Designing a minibinder against a DUF4123 protein

The target, a DUF4123 domain-containing protein from Xanthomonas oryzae: MRYYAVIDSAQRPHFHERLDRLGAAYCSLFDQQAEESLTEIAPLLVACDRADPTSRLALELERLGAAKPAVSYIGSALPMQDLACHFRAFHLVKVPAEQGERDMLLRWYDTRILPVWLQLLTAEQKAVFTAGIEQWHYFDRFGDVQPLPLPGPLAAGL

The starting binder, 65 residues long: MKETLIFKMSNGNEVEITASIYDSSGKELTEDEYKEIISDDDSDDNIDIEYETPDGKKFTLTLYR

A model of the two together, with the target as the first chain:
Amino acid sequence: MRYYAVIDSAQRPHFHERLDRLGAAYCSLFDQQAEESLTEIAPLLVACDRADPTSRLALELERLGAAKPAVSYIGSALPMQDLACHFRAFHLVKVPAEQGERDMLLRWYDTRILPVWLQLLTAEQKAVFTAGIEQWHYFDRFGDVQPLPLPGPLAAGL
Amino acid sequence: MKETLIFKMSNGNEVEITASIYDSSGKELTEDEYKEIISDDDSDDNIDIEYETPDGKKFTLTLYR
């Protein structure tokens, strides 16, 4: 089991600079995407150590999540690059326009949007979005940590 | 005005949502107003559009440049 945080930097611009100073291992979910130039507000995937809740990184993440609905925590067996590749498929949304399609940004990593968006998906679409994720918790708009309901492997397998 | 919208994700999934549509000021958009905003690519600013389902679920998409 590997542990990660997802950070909505749009709610705290330049948070990647803080991670750099902390020596954290992270990547931008906008890397190799059309949005890659938006480095100051890009959603970040951060490697976490759940064994040390008093580390400087853990305290910074808790402080941010308590103040803004911008932090969630993930448990997954996937390596960081595989999890990042998975997530990069979900922020770009194409909407019909009079002349083709228009690109729009879905900030699924905003924890006000995350639980609502999951409720709008079909069971199959939810299983795709949460594939390879075993645990997911988020800070709600009150700064409280909530579980994100995930499809169980046994329930999806029935 | 409620619209049935199909959002196409990069992995090919299509999410179908029926929603009322609002601008960033909270003004409900007509179909023509929504289509005009979606088709306008002259603005340098990001534009947030709020969608509300009949059962009251709300989410935002952002037009960006």

The site combines target strands carrying V93, V95 and M104 with a helical face carrying V116, W117 and L120. The binder covers these hydrophobic residues and makes backbone hydrogen bonds to target K94 and L105. All structures and binding outcomes here are computed, not measured. Each mutant is compared with the parent, the best design so far.

1. Is I6L likely to harm binding? Prediction: No, it is likely neutral, and the parent stays. In the binder's first strand, either side chain only grazes target K94 and P96, so there seems little to gain or lose.

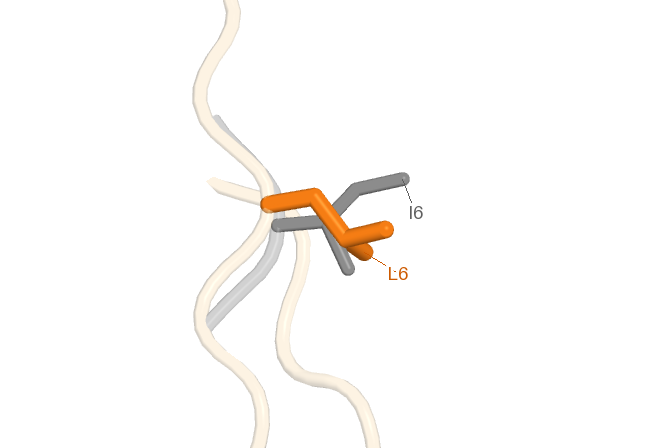
I6L, with the old side chain gray and the new orange; target residues, blue in other close-ups, are too distant to be drawn. In every panel, a dashed line is a polar contact in that particular model; the description keeps to bonds found in a majority of the models.

2. Does the N11F mutant bind more tightly or more loosely than the parent? Prediction: Far more loosely. This loop asparagine lies lightly against target A89, F90 and V128. Phenylalanine settles on A89, but the pose shifts, and binder F7 and M9 both lose target V93. The loop may lack room for a ring.

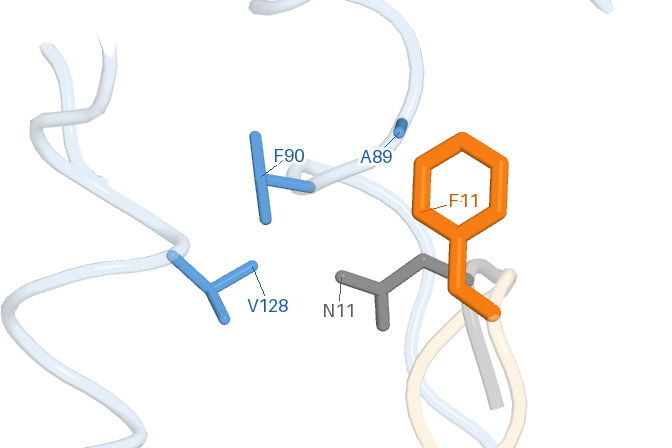
N11F beside target A89, F90 and V128.

3. Does the Y64R mutant retain less affinity than the parent? Prediction: No, about the same, so Y64 stays. In the fourth strand, tyrosine hydrogen-bonds to target E35 and rests against E35, M104 and L105. Arginine keeps L105, forms a salt bridge with E35 and adds backbone hydrogen bonds with target R102 and D103, apparently an even trade.

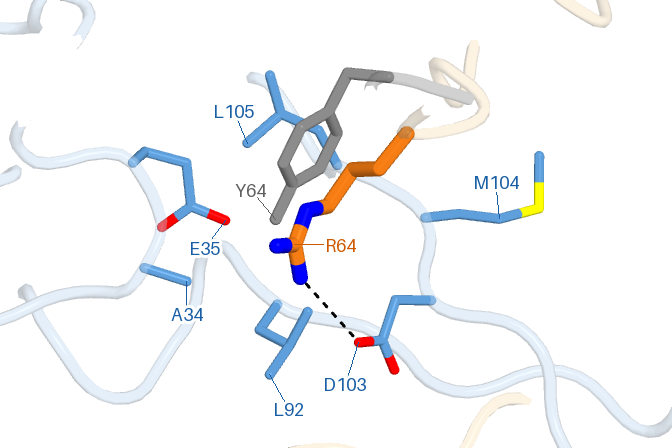
Y64R with target E35, D103, M104 and L105.

4. Can the F59H mutant out-bind the parent? Prediction: No, it falls short. This fourth-strand phenylalanine lies against target W117 and L120. Histidine instead meets target V116 and hydrogen-bonds to Q119. The pose shifts and the binder loses backbone hydrogen bonds to target R102, so the cost may arise away from the mutation.

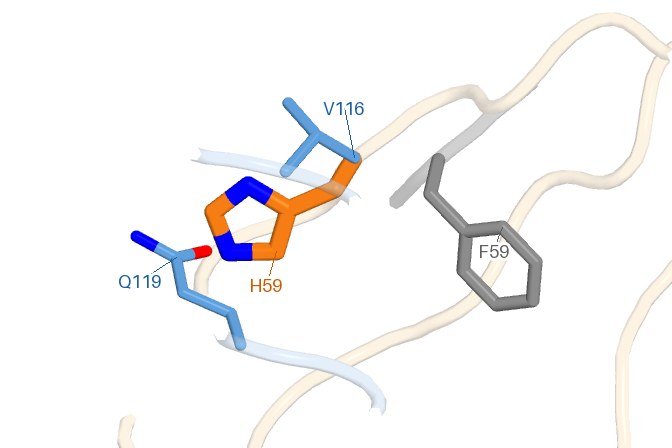
F59H near target V116 and Q119, with the old binder laid onto the new pose.

5. Should Y51F go into affinity maturation? Prediction: Yes, it seems to boost binding, and this mutant becomes the parent. The third-strand tyrosine only brushes target M104, whereas phenylalanine, in a shifted pose, nestles against target V116, Q119 and L120. Removing the hydroxyl plausibly makes the ring easier to bury, outweighing a lost salt bridge between binder D48 and target R107.

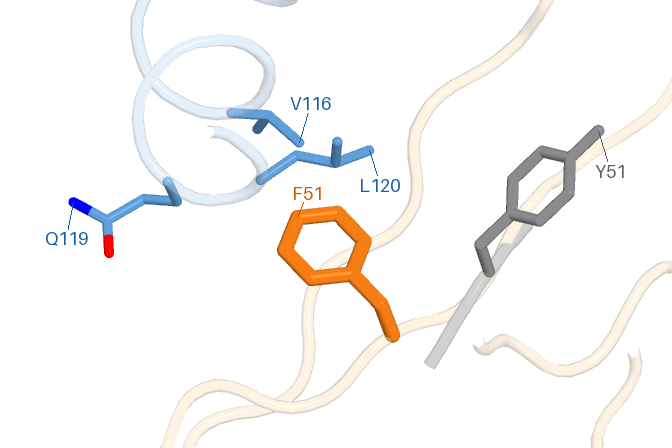
Y51F with target V116, Q119 and L120, the old binder overlaid on the new pose.

6. Is S10A likely to hurt binding? Prediction: No, it is likely neutral, so S10 remains. Both loop residues touch target A89 and bond to it backbone to backbone, an interaction that needs no serine hydroxyl.

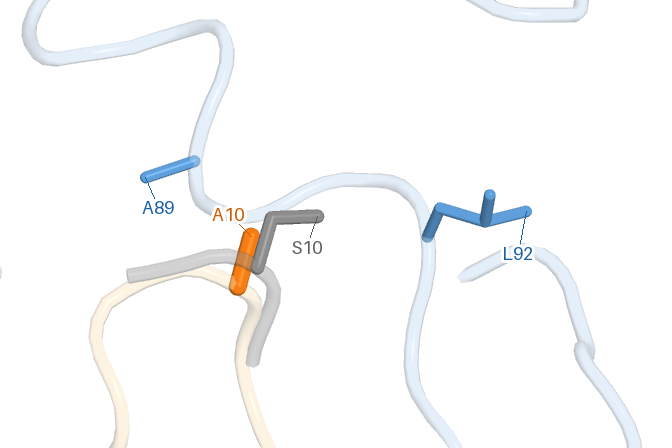
S10A beside target A89 and L92.

7. Would you say the mutant with D41W and Y64N binds more tightly or more loosely than the parent? Prediction: More loosely. At loop position 41, a salt bridge with target R102 gives way to a backbone hydrogen bond. Position 64 loses its backbone pairing with target L105 and its packing against L105 and R107. Either loss could matter, and the pair does not separate them.

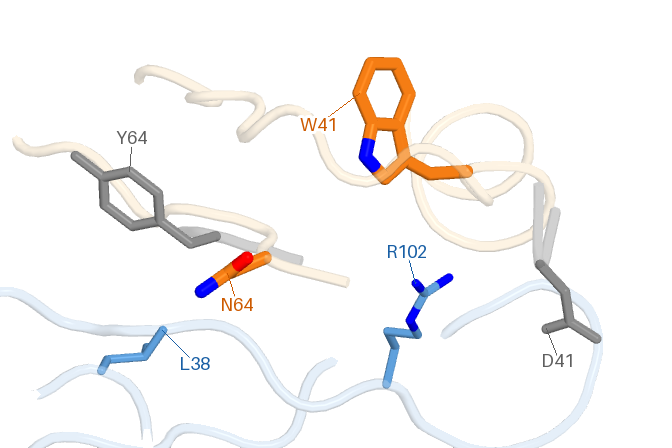
D41W and Y64N with target L38 and R102, the old binder overlaid on the new pose.

8. Does the I38S mutant retain less affinity than the parent? Prediction: Yes, much less. From the binder's helix, isoleucine reaches target V95, A97, R102 and M104. Serine keeps A97 and R102 but loses V95 and M104, probably being too short and polar for that hydrophobic patch.

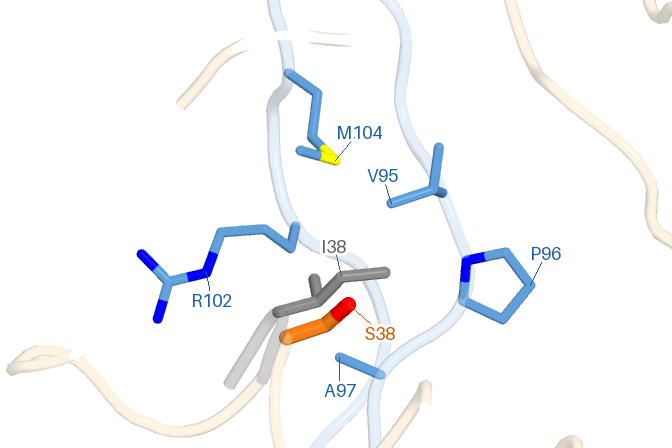
I38S among target V95, P96, A97, R102 and M104.

9. Can the T60P mutant out-bind the parent? Prediction: No, it falls short. The fourth-strand threonine skims target V116, while proline contacts target I113. Elsewhere, binder S10 loses its backbone bond to target A89. Proline lacks an amide hydrogen and restricts the backbone, so it may distort the strand.

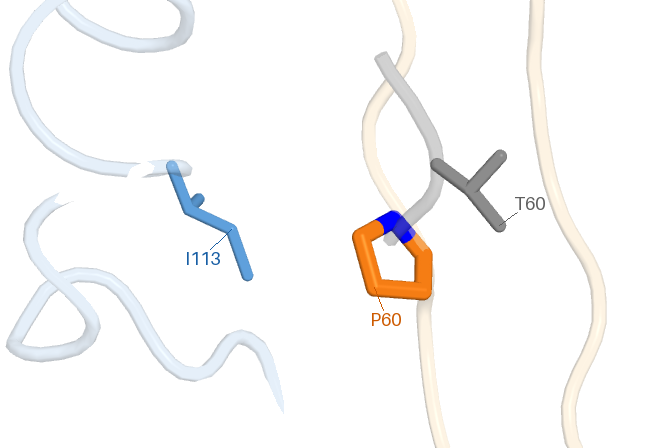
T60P near target I113, with the old binder laid onto the new pose.

10. Does F7Y belong in affinity maturation? Prediction: No, it seems to undermine binding severely. In the first strand, phenylalanine contacts target V93, V95 and W117. Tyrosine keeps only V95, the pose shifts, and binder M9 loses target F90 and V93. A hydroxyl is probably costly to bury in such nonpolar surroundings.

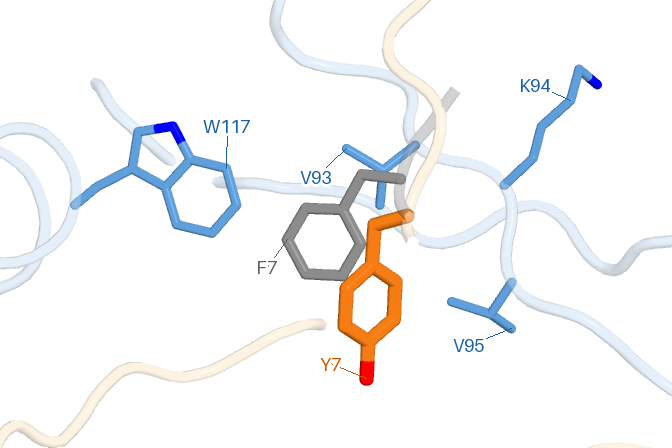
F7Y with target V93, K94, V95 and W117.

11. Are S10D and N11Y together likely to harm binding? Prediction: Yes, they are likely harmful. Both loop positions still touch target A89, but position 10 loses its backbone bond there, and binder F7 loses target W117. This echoes the trouble with a ring in N11F, although the aspartate may also contribute.

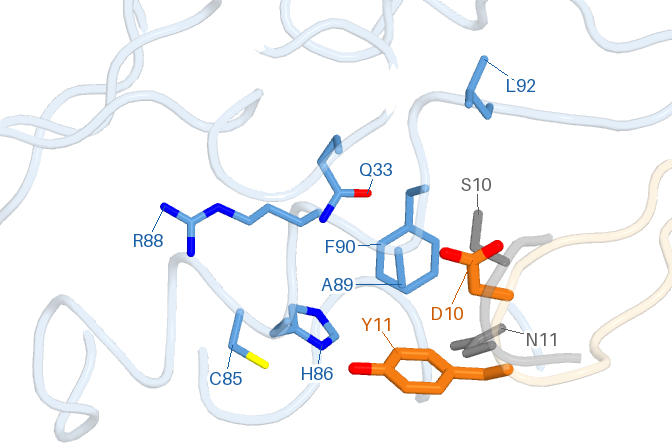
S10D and N11Y with nearby target residues, including R88, A89, F90 and L92.

12. Does the N13M mutant bind more tightly or more loosely than the parent? Prediction: More tightly, and it becomes the parent. The second-strand asparagine scarcely reaches target V128, while methionine fits against target F90, Q125 and V128. A longer, flexible, nonpolar side chain seems to suit this largely hydrophobic corner.

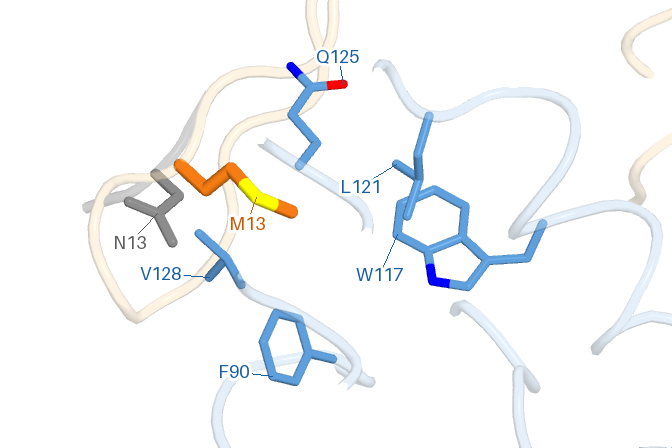
N13M among target F90, W117, L121, Q125 and V128.

13. Does the I17V mutant retain less affinity than the parent? Prediction: No, about the same, and I17 stays. Shortening this second-strand residue leaves only a glancing contact with target L120, while binder K57 gains target V116. The missing methyl group may matter little, or its loss may be offset.

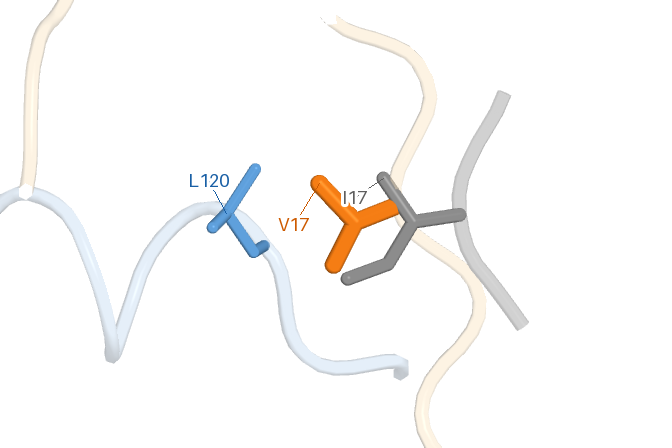
I17V beside target L120.

14. Can the mutant with F59Q and Y64M out-bind the parent? Prediction: No, it falls short. Binder F59 now lies against target V116 and Q119; glutamine keeps V116 and hydrogen-bonds to Q119. Methionine at 64 preserves the backbone bond with target L105 and the contact with R107, but loses packing against L105. Reduced packing may be responsible, though neither mutation is tested alone.

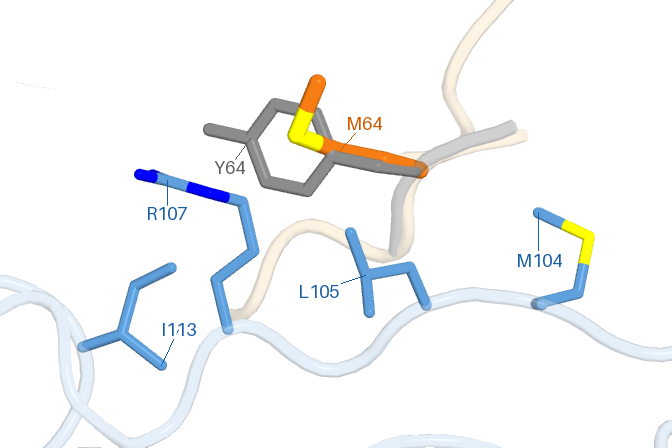
Y64M with target M104, L105, R107 and I113.

15. Should D55E and F59R go into affinity maturation? Prediction: Yes, together they seem to boost binding, and both join the parent. Loop position 55 has no steady target contact before or after. Arginine at 59 exchanges packing against target V116 and Q119 for a hydrogen bond to Q119, while binder L61 gains target W117 and L120. Histidine and glutamine also bond to Q119 in mutants that fare worse, so that bond alone is no explanation. The added L61 packing may help, but neither mutation can take sole credit.

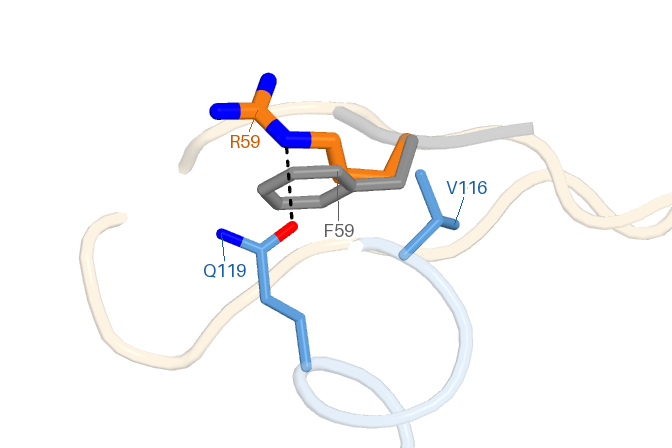
F59R near target V116 and Q119.

16. Are T30S and T60I likely to harm binding? Prediction: No, they are likely neutral, and the parent stands. Loop position 30 makes no lasting target contact in either form, and isoleucine at 60 grazes target V116 just as threonine does. Unlike proline, isoleucine suits a strand, which may explain the tolerance.

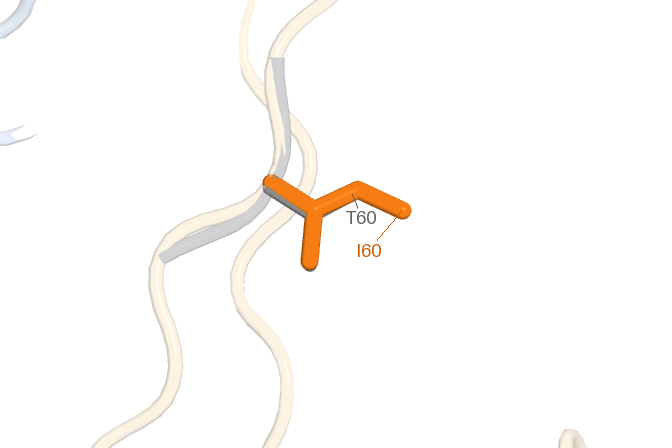
T60I, with no target residue near enough to be drawn.

The best design carries N13M, Y51F, D55E and F59R. It is predicted to bind far better than the starting binder, and its interface is modelled with confidence.

Its sequence: MKETLIFKMSNGMEVEITASIYDSSGKELTEDEYKEIISDDDSDDNIDIEFETPEGKKRTLTLYR

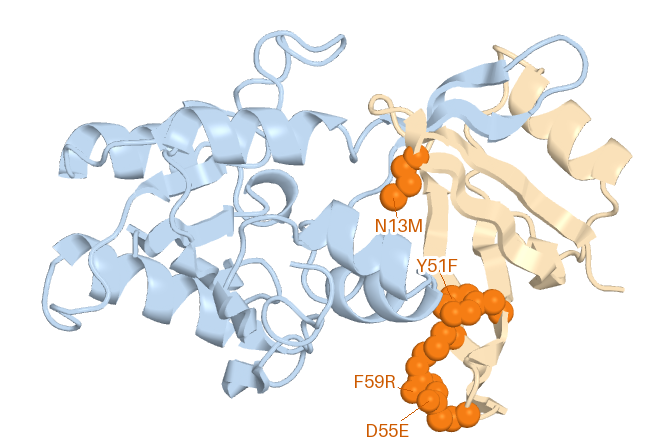
The final complex, with the target pale blue, the binder pale orange and the side chains changed from the start as orange spheres.

So what does this target want from a binder? The predictions favor nonpolar side chains on its hydrophobic patches: binder F7 against target V93, V95 and W117; binder I38 against target V95 and M104; binder F51 against target V116 and L120; and binder M13 against target F90 and V128. Binder M9, L61 and L63 add to this packing, though they are never varied.

Around that core, the modelled binder pairs the backbones of K8, S10 and Y64 with target K94, A89 and L105, and its D41 forms a salt bridge with target R102. Arginine at binder position 59 is favored in company with E55, the only way it is tried.

The predictions argue against a hydroxyl on the binder's ring at 7 or 51, an aromatic residue at 11, a small polar residue at 38, histidine at 59 and proline at 60.